# Editing a minibinder against an Mth938-like protein

The starting design was a 63-residue helical minibinder that rested its first and third helices against an Mth938-like domain-containing protein from Burkholderiales. All structures and binding effects described here were computed rather than measured.

Target sequence: MDFQSDTAFQHRITAYGPGWIEVDGERQNSSLLLSSKTGILSWPYPRFDTLDEQAFSQLLQYRPQIIVFGSGSQLRFPRPTWIKALIQQQIGVETMDLYAACRTYNILASEGRNTIFAALIESPDTP

Starting binder: MSAIDVIFEYYERRIRSPRLRRRLRRVYRAYRARVAANGGVPDDEDVATYARMQMLYRADAAQ

This is the structural model for those sequences.
């Protein structure tokens, strides 16, 4: 009989570093969404200044219980208008730097919560 | 409602500490005063106010 947390812990962050995170042992070099239910999804935002309302409002379609936003190498909050639609639907957005977000996502996903990790992954050479 | 109004209501309903809720309300009243001083035009891009509200919410959740 398999332990519930082992089954629910698919699609986990296994490592991270400058300009990359590792999902289930595979390195990812570009921004991504990670769904605890479905795995990696496209999120084509190479830098914080390329984010917009669509970057966040599209997450409504996944009906998550919570969103973890990893804002890159430093803590940067999304503009209020970017998250308004999510908050109106009672979907919380937890903003933290990318490394803290990786750790927080793993905790939430391991607890069986329907979680979307919006991971902003920027080139380490970008100013 | 402005984005800041929506975010305020979201956090006000979830903060349990009376002291932290009073601080959240103070942050929001300062925002509303600035809106009034600016002819009633909401500042839907006020990241600093949003960040302060999230900080209070996270402080409450950590207790």
């Amino acid at each position: 009989m398999d332990f519930q947390s082992d089954t629910a812990f698919q699609h986990r962050i296994t490592a991270y570093g400058p300009g990359w995170i590792e999902v289930d042992g595979e390195r990812q070099n570009s921004s991504l969404l990670l769904s605890s239910k479905t795995g990696i999804l496209s999120w084509p935002y190479p830098r914080f200044d390329t984010l917009d309302e669509q970057a966040f409002s599209q997450l409504l379609q996944y009906r998550p219980q919570i969103i973890v936003f990893g804002s890159g190498s430093q803590l940067r909050f999304p503009r209020p208008t970017w998250i308004k639609a999510l908050i109106q639907q009672q979907i919380g957005v937890e903003t933290m730097d990318l490394y803290a977000a990786c750790r927080t996502y793993n905790i939430l996903a391991s607890e069986g919560r329907n979680t979307i990790f919006a991971a902003l992954i920027e080139s380490p050479d970008t100013p | 409602m402005s984005a800041i109004d929506v975010i305020f209501e979201y956090y006000e309903r979830r903060i349990r500490s009376p002291r932290l809720r009073r601080r959240l309300r103070r942050v929001y009243r300062a925002y509303r005063a600035r809106v009034a001083a600016n002819g009633g035009v909401p500042d839907d891009e006020d990241v600093a106010t949003y960040a302060r509200m999230q900080m209070l919410y996270r402080a409450d959740a950590a207790q």

Binder helix 1 lay along a short target helix, with Ala3, Ile4, Val6, Ile7 and Tyr10 covering a stretch from the target's Pro80 to Gly92. From binder helix 3, Tyr50, Ala51 and Gln54 gathered around the target's Phe77, while Asp44 and Glu45 met the target's Thr81 and Arg79.

Each step edited the binder and was compared with the parent, the best design up to that point.

## Step 1: Ile7Arg + Ala51Glu

Ile7Arg + Ala51Glu was predicted to diminish binding sharply, and the variant could not be placed reliably. Binder Ile7 had rested against the target's Pro80 and Ile83, and binder Ala51 against its Phe77. Both edits brought charge to nonpolar surfaces, so either could have been responsible.

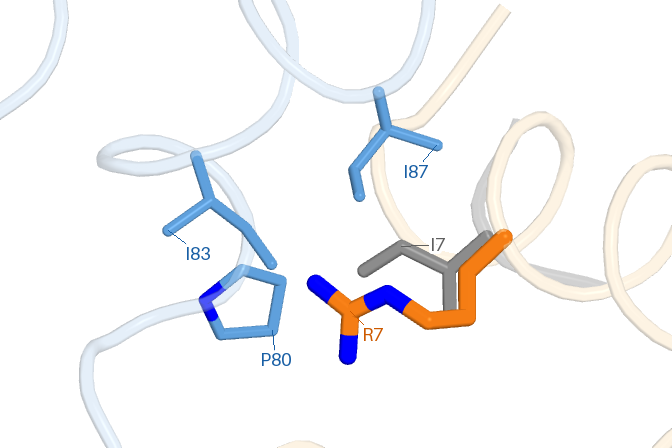
Ile7Arg overlaid on the parent's pose, with the old side chain in gray, the new one in orange, and target Pro80, Ile83 and Ile87 in blue. Only one of the repeated predictions is pictured each time, with dashes for its possible hydrogen bonds; the text counts only contacts that most of the models share.

## Step 2: Tyr50Leu

Tyr50Leu brought a large predicted loss. The binder's tyrosine had spanned the target's Phe77, Pro78, Pro80 and Ile83, whereas leucine left the docking uncertain. Leucine is also hydrophobic, so its branched shape may have suited this spot less well than a flat ring.

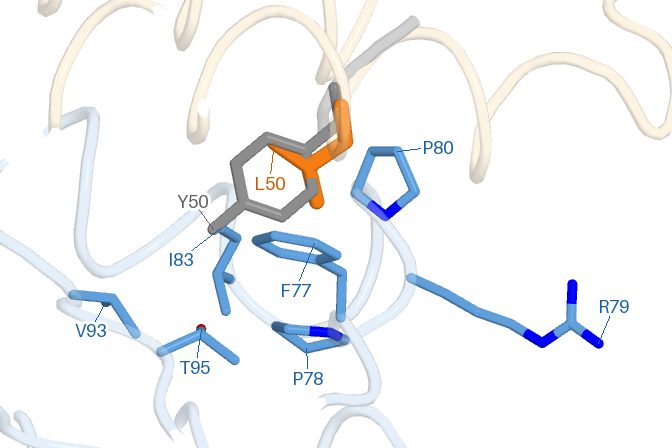
Tyr50Leu among target residues including Phe77, Pro78, Pro80 and Ile83.

## Step 3: Asn38Gly + Val47Thr

With Asn38Gly + Val47Thr, computed binding stayed about level, and the parent was kept. Binder position 38, in helix 2, made no lasting contact with the target in either form. Binder Val47 had only grazed the target's Phe77 to Pro80 loop, while threonine settled against Phe77. The salt bridge to target Arg79 also passed from binder Glu45 to Asp43.

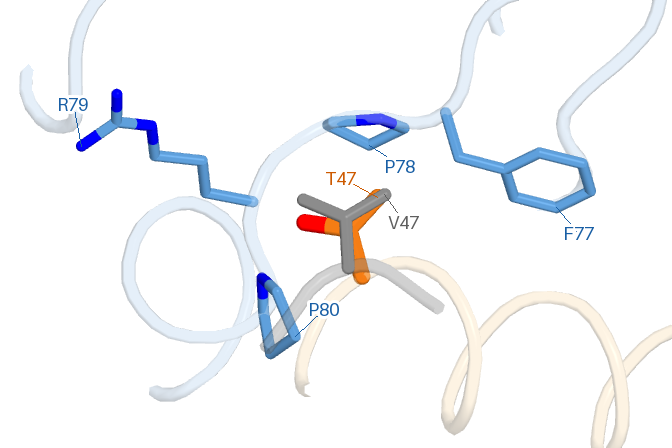
Val47Thr beside target Phe77, Pro78, Arg79 and Pro80.

## Step 4: Ala3Asn

The predicted effect of Ala3Asn was strongly negative. The binder's alanine had nestled among the target's Pro80, Thr81 and Lys84. Asparagine kept Pro80 and Lys84 but lost Thr81, and binder Asp44 stopped leaning on that threonine too. A larger, polar side chain probably crowded a close-fitting corner.

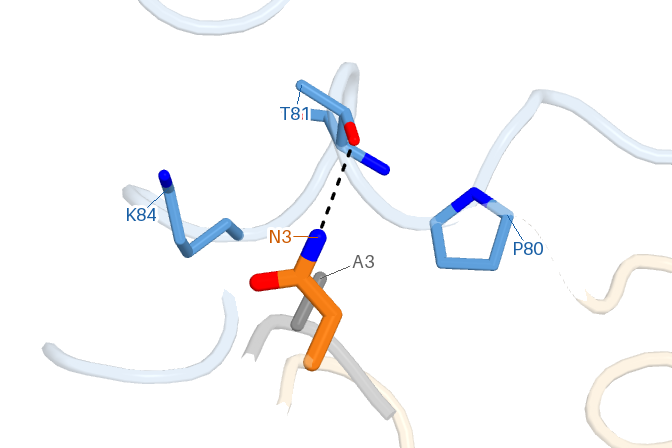
Ala3Asn with target Pro80, Thr81 and Lys84.

## Step 5: Ile7Val + Asp44Trp

Ile7Val + Asp44Trp was far inferior by the score. Valine, one carbon shorter, gave up the binder's snug contact with target Pro80 and Ile83 and only brushed Ile83 and Ile87. Binder Asp44 had touched target Thr81 and shared a backbone hydrogen bond with it, but tryptophan merely skimmed that area. New contacts from binder Val47 and Arg58 did not make up the difference, and either edit could have done the damage.

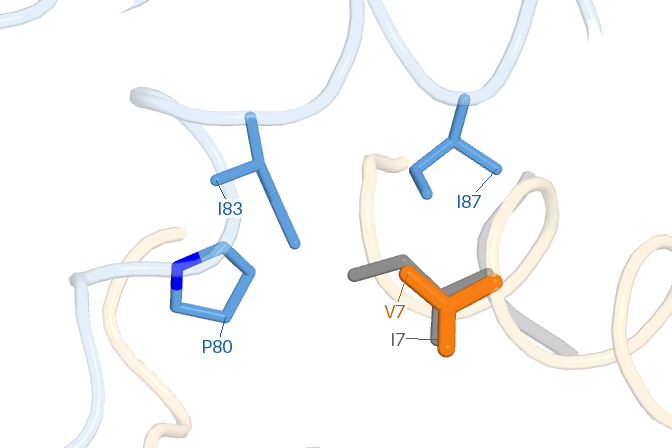
Ile7Val facing target Pro80, Ile83 and Ile87.

## Step 6: Asp44Glu + Ala51Leu

Computed binding went down steeply with Asp44Glu + Ala51Leu, and no dependable docking emerged. Both edits enlarged binder residues that had sat close to the target, Asp44 at its Thr81 and Ala51 at its Phe77. Crowding was a plausible cause, though it could not be traced to one site.

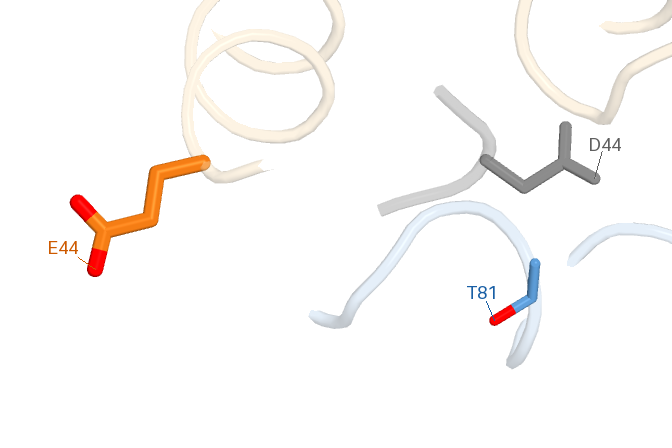
Asp44Glu overlaid on the parent's pose, next to target Thr81.

## Step 7: Tyr10Gln + Gln54His

Tyr10Gln + Gln54His gave a clear predicted loss, and the binder docked differently. Binder Tyr10 had covered the target's Ile87, Gln90 and Gly92, while binder Gln54 had touched its Phe77 and hydrogen-bonded to its Thr95 backbone. Now Gln10 took over those Phe77 and Thr95 contacts, and His54 moved to target Pro80. Losing the ring, the original hydrogen bond or both may have unsettled the earlier arrangement.

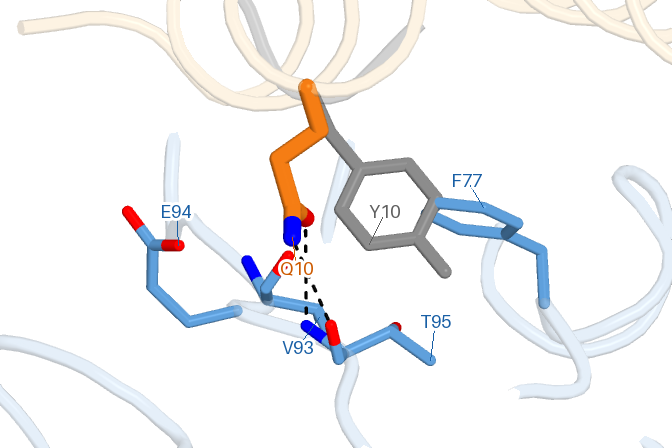
Tyr10Gln with the parent overlaid on the new pose, near target Phe77, Val93, Glu94 and Thr95.

## Step 8: Tyr10Asn + Tyr57Phe

Tyr10Asn + Tyr57Phe was predicted to diminish binding greatly, leaving the binder's position unresolved. Binder Tyr57 had made only glancing contact with target Glu94, whereas Tyr10 had lain across target Ile87. That made the small, polar asparagine the likelier cause, although neither edit was tested alone.

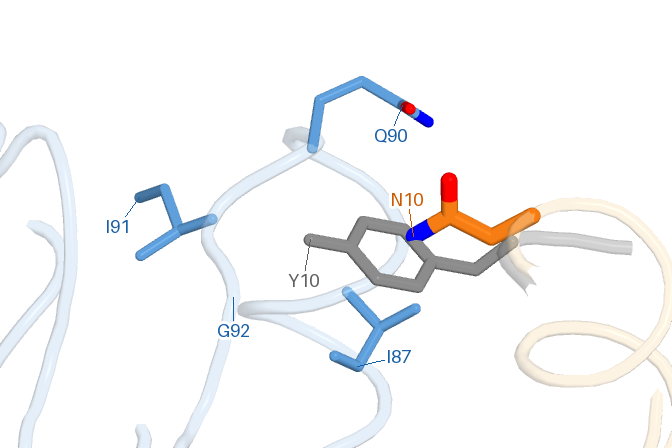
Tyr10Asn overlaid on the parent's pose, by target Ile87, Gln90, Ile91 and Gly92.

## Step 9: Ile7Lys

Ile7Lys produced a heavy predicted loss, with no trustworthy placement on the target. Here a single charged replacement at binder position 7 was enough. The target's Pro80 and Ile83 offer nothing to balance a charge, which probably explained the poor result for lysine.

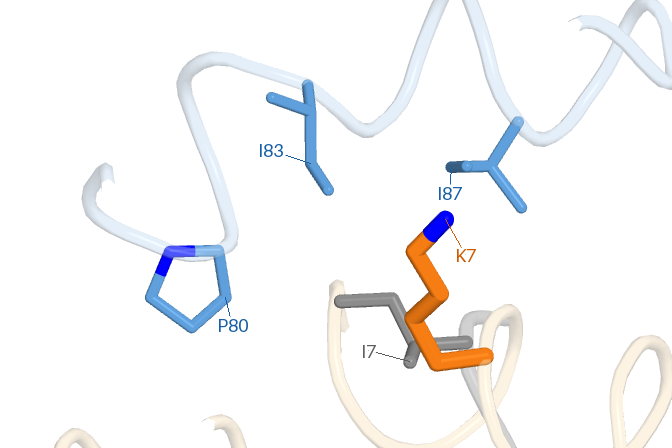
Ile7Lys overlaid on the parent's pose, opposite target Pro80, Ile83 and Ile87.

## Step 10: Val6Asp

For Val6Asp, the predicted effect was severely negative. The binder's valine had fitted against the target's Lys84, Ile87 and Gln88. The variant docked another way, with aspartate making no sustained target contact. Despite the nearby lysine, this site appeared to reward nonpolar contact more than an opposite charge.

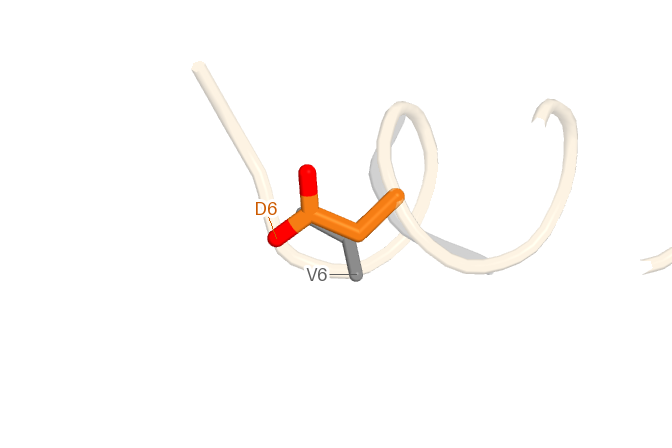
Val6Asp with the parent overlaid on the new pose, where no target residue is close enough to be drawn.

## Step 11: Tyr50Arg + Arg58Val

Computed binding fell a long way with Tyr50Arg + Arg58Val, and the complex was too uncertain to read contacts from. Arginine at binder position 50 would have brought charge to the nonpolar patch around target Phe77 and Ile83. Binder Arg58 had only lightly touched target Glu94, Thr95 and Met96, but its removal may also have contributed.

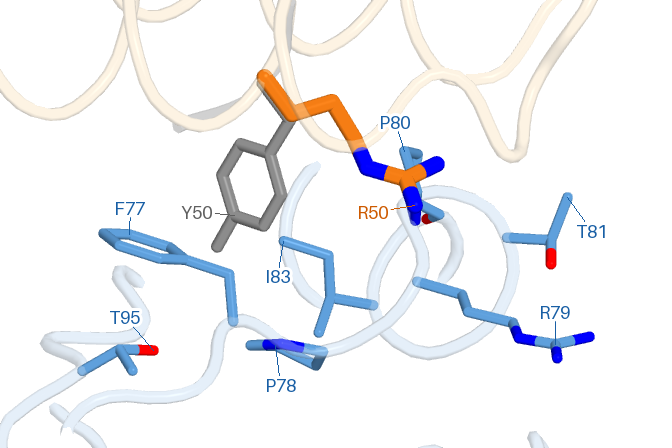
Tyr50Arg overlaid on the parent's pose, among target residues including Phe77, Arg79, Pro80 and Ile83.

## Step 12: Tyr50Ile

Tyr50Ile was much inferior by the score and yielded no reliable binding arrangement. As with leucine, a branched hydrocarbon did not substitute for the binder's ring against target Phe77, Pro78, Pro80 and Ile83. An awkward shape again seemed a possible reason.

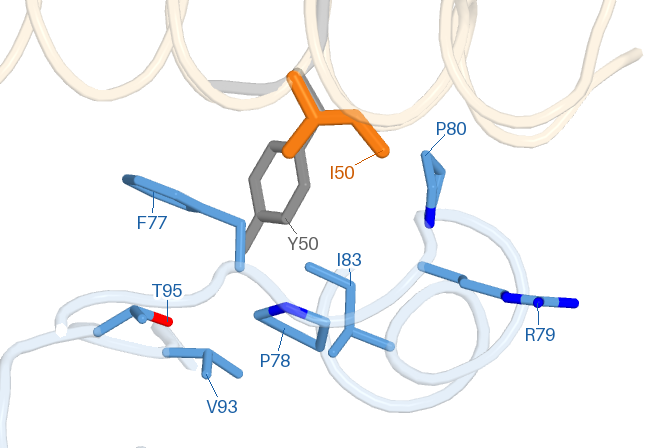
Tyr50Ile overlaid on the parent's pose, near target residues including Phe77, Pro78, Pro80 and Ile83.

## Step 13: Ala3Leu + Asp44Glu

Ala3Leu + Asp44Glu led to a major predicted loss, and the docking became uncertain. Both binder positions had touched target Thr81, and both grew larger. The result fitted the idea of limited room there, without showing which edit mattered more.

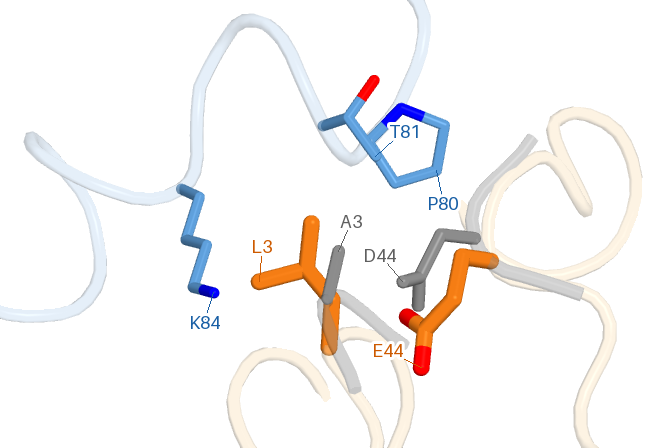
Ala3Leu + Asp44Glu around target Pro80, Thr81 and Lys84.

## Step 14: Val47Thr

Val47Thr alone was predicted to boost binding, and this variant became the parent. Threonine turned the binder's faint contact with the target loop into a steady one with Phe77. Binder Asp43 replaced Glu45 as the salt-bridge partner of target Arg79, binder Asp46 reached target Pro80, and binder Asp44 no longer leaned on target Thr81.

Threonine is about the size of valine but carries a hydroxyl, and it may have helped the start of helix 3 settle differently. Similar shifts had appeared in step 3, which suggested that Asn38Gly had cancelled the benefit there, perhaps because glycine tends to destabilize helices.

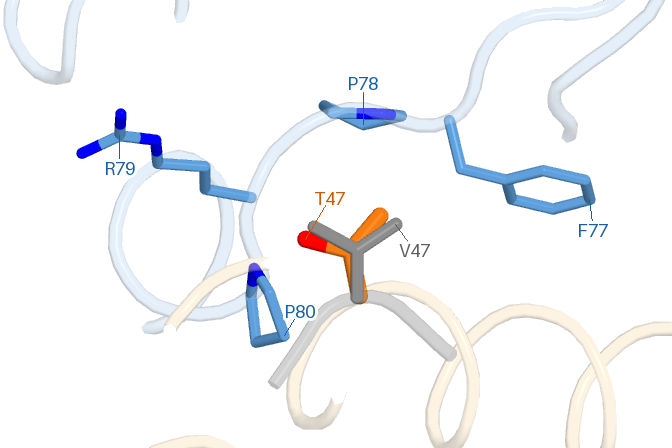
Val47Thr alongside target Phe77, Pro78, Arg79 and Pro80.

## Step 15: Tyr10Phe + Asp46Glu

Computed binding went up with Tyr10Phe + Asp46Glu, and both edits were carried forward into a new parent. In the previous parent, binder Tyr10 had hydrogen-bonded to the backbone of target Gly92. Phenylalanine gave up that bond, kept the contacts with target Ile87, Gln90 and Gly92, and added Ile91. Binder Ile7 also reached target Ile87, while Glu46 touched target Pro80 more lightly than aspartate had.

Closer nonpolar packing along helix 1 could explain the improvement, but so could glutamate's greater preference for helices. The two edits were never separated.

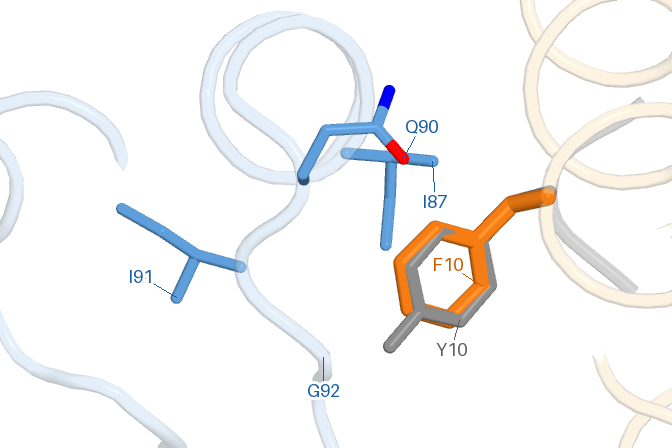
Tyr10Phe against target Ile87, Gln90, Ile91 and Gly92.

## Step 16: Asp43Glu

The predicted effect of Asp43Glu was neutral, so the parent stayed. Either acid on the binder touched target Arg79 and formed a salt bridge with it. The long, flexible arginine could presumably accommodate both lengths.

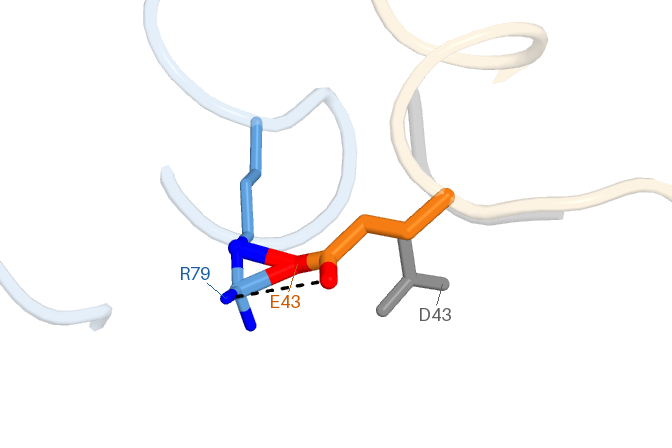
Asp43Glu next to target Arg79.

## Step 17: Asp43Glu + Tyr50Ala

Asp43Glu + Tyr50Ala left computed binding essentially unchanged and was not carried forward. Binder Glu43 held the salt bridge to target Arg79. Ala50 lost the ring's broad contact and only grazed target Pro80, while binder Gln54 gained a hydrogen bond to the backbone of target Val93.

The contacts did not fully explain why so large a cut was tolerated. Alanine may have avoided the awkward fit of leucine and isoleucine, or the improved parent may have depended less on Tyr50.

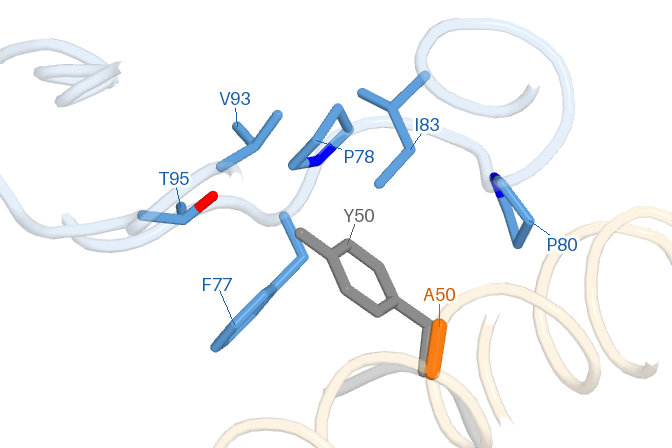
Tyr50Ala near target residues including Phe77, Pro80, Ile83 and Val93.

## The final design

The best design came from step 15 and carried Tyr10Phe + Asp46Glu + Val47Thr. It showed a large predicted gain over the start, and its interface was modelled with confidence.

Final binder: MSAIDVIFEFYERRIRSPRLRRRLRRVYRAYRARVAANGGVPDDEETATYARMQMLYRADAAQ

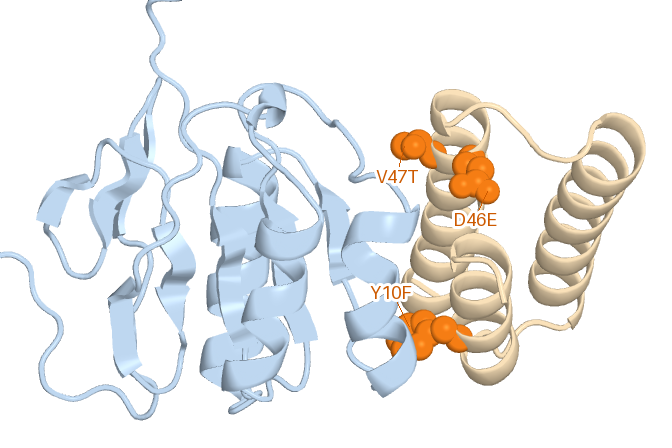
The final complex, with the target in pale blue, the binder in pale orange, and side chains that differ from the start as orange spheres.

## What this target wants from a binder

The predictions favored nonpolar cover for the target's Pro80, Ile83 and Ile87. On binder helix 1, that meant a small Ala3, hydrophobic Val6 and Ile7, and an aromatic ring at position 10, whose hydroxyl was dispensable.

On binder helix 3, they favored Thr47 and Ala51 against target Phe77, with either acid at position 43 facing target Arg79. Binder Gln54 hydrogen-bonded to the target's Thr95 backbone, and binder Arg58 paired with its Glu94, though neither was tested alone. Position 50 accepted tyrosine or, in the final background, alanine.

The clearest things to avoid were charge at binder positions 6 and 7, asparagine at 3, and leucine or isoleucine at 50, all tested in the starting design. Small polar residues at 10 and larger residues at 44 or 51 also accompanied predicted losses, but only in combination with other edits.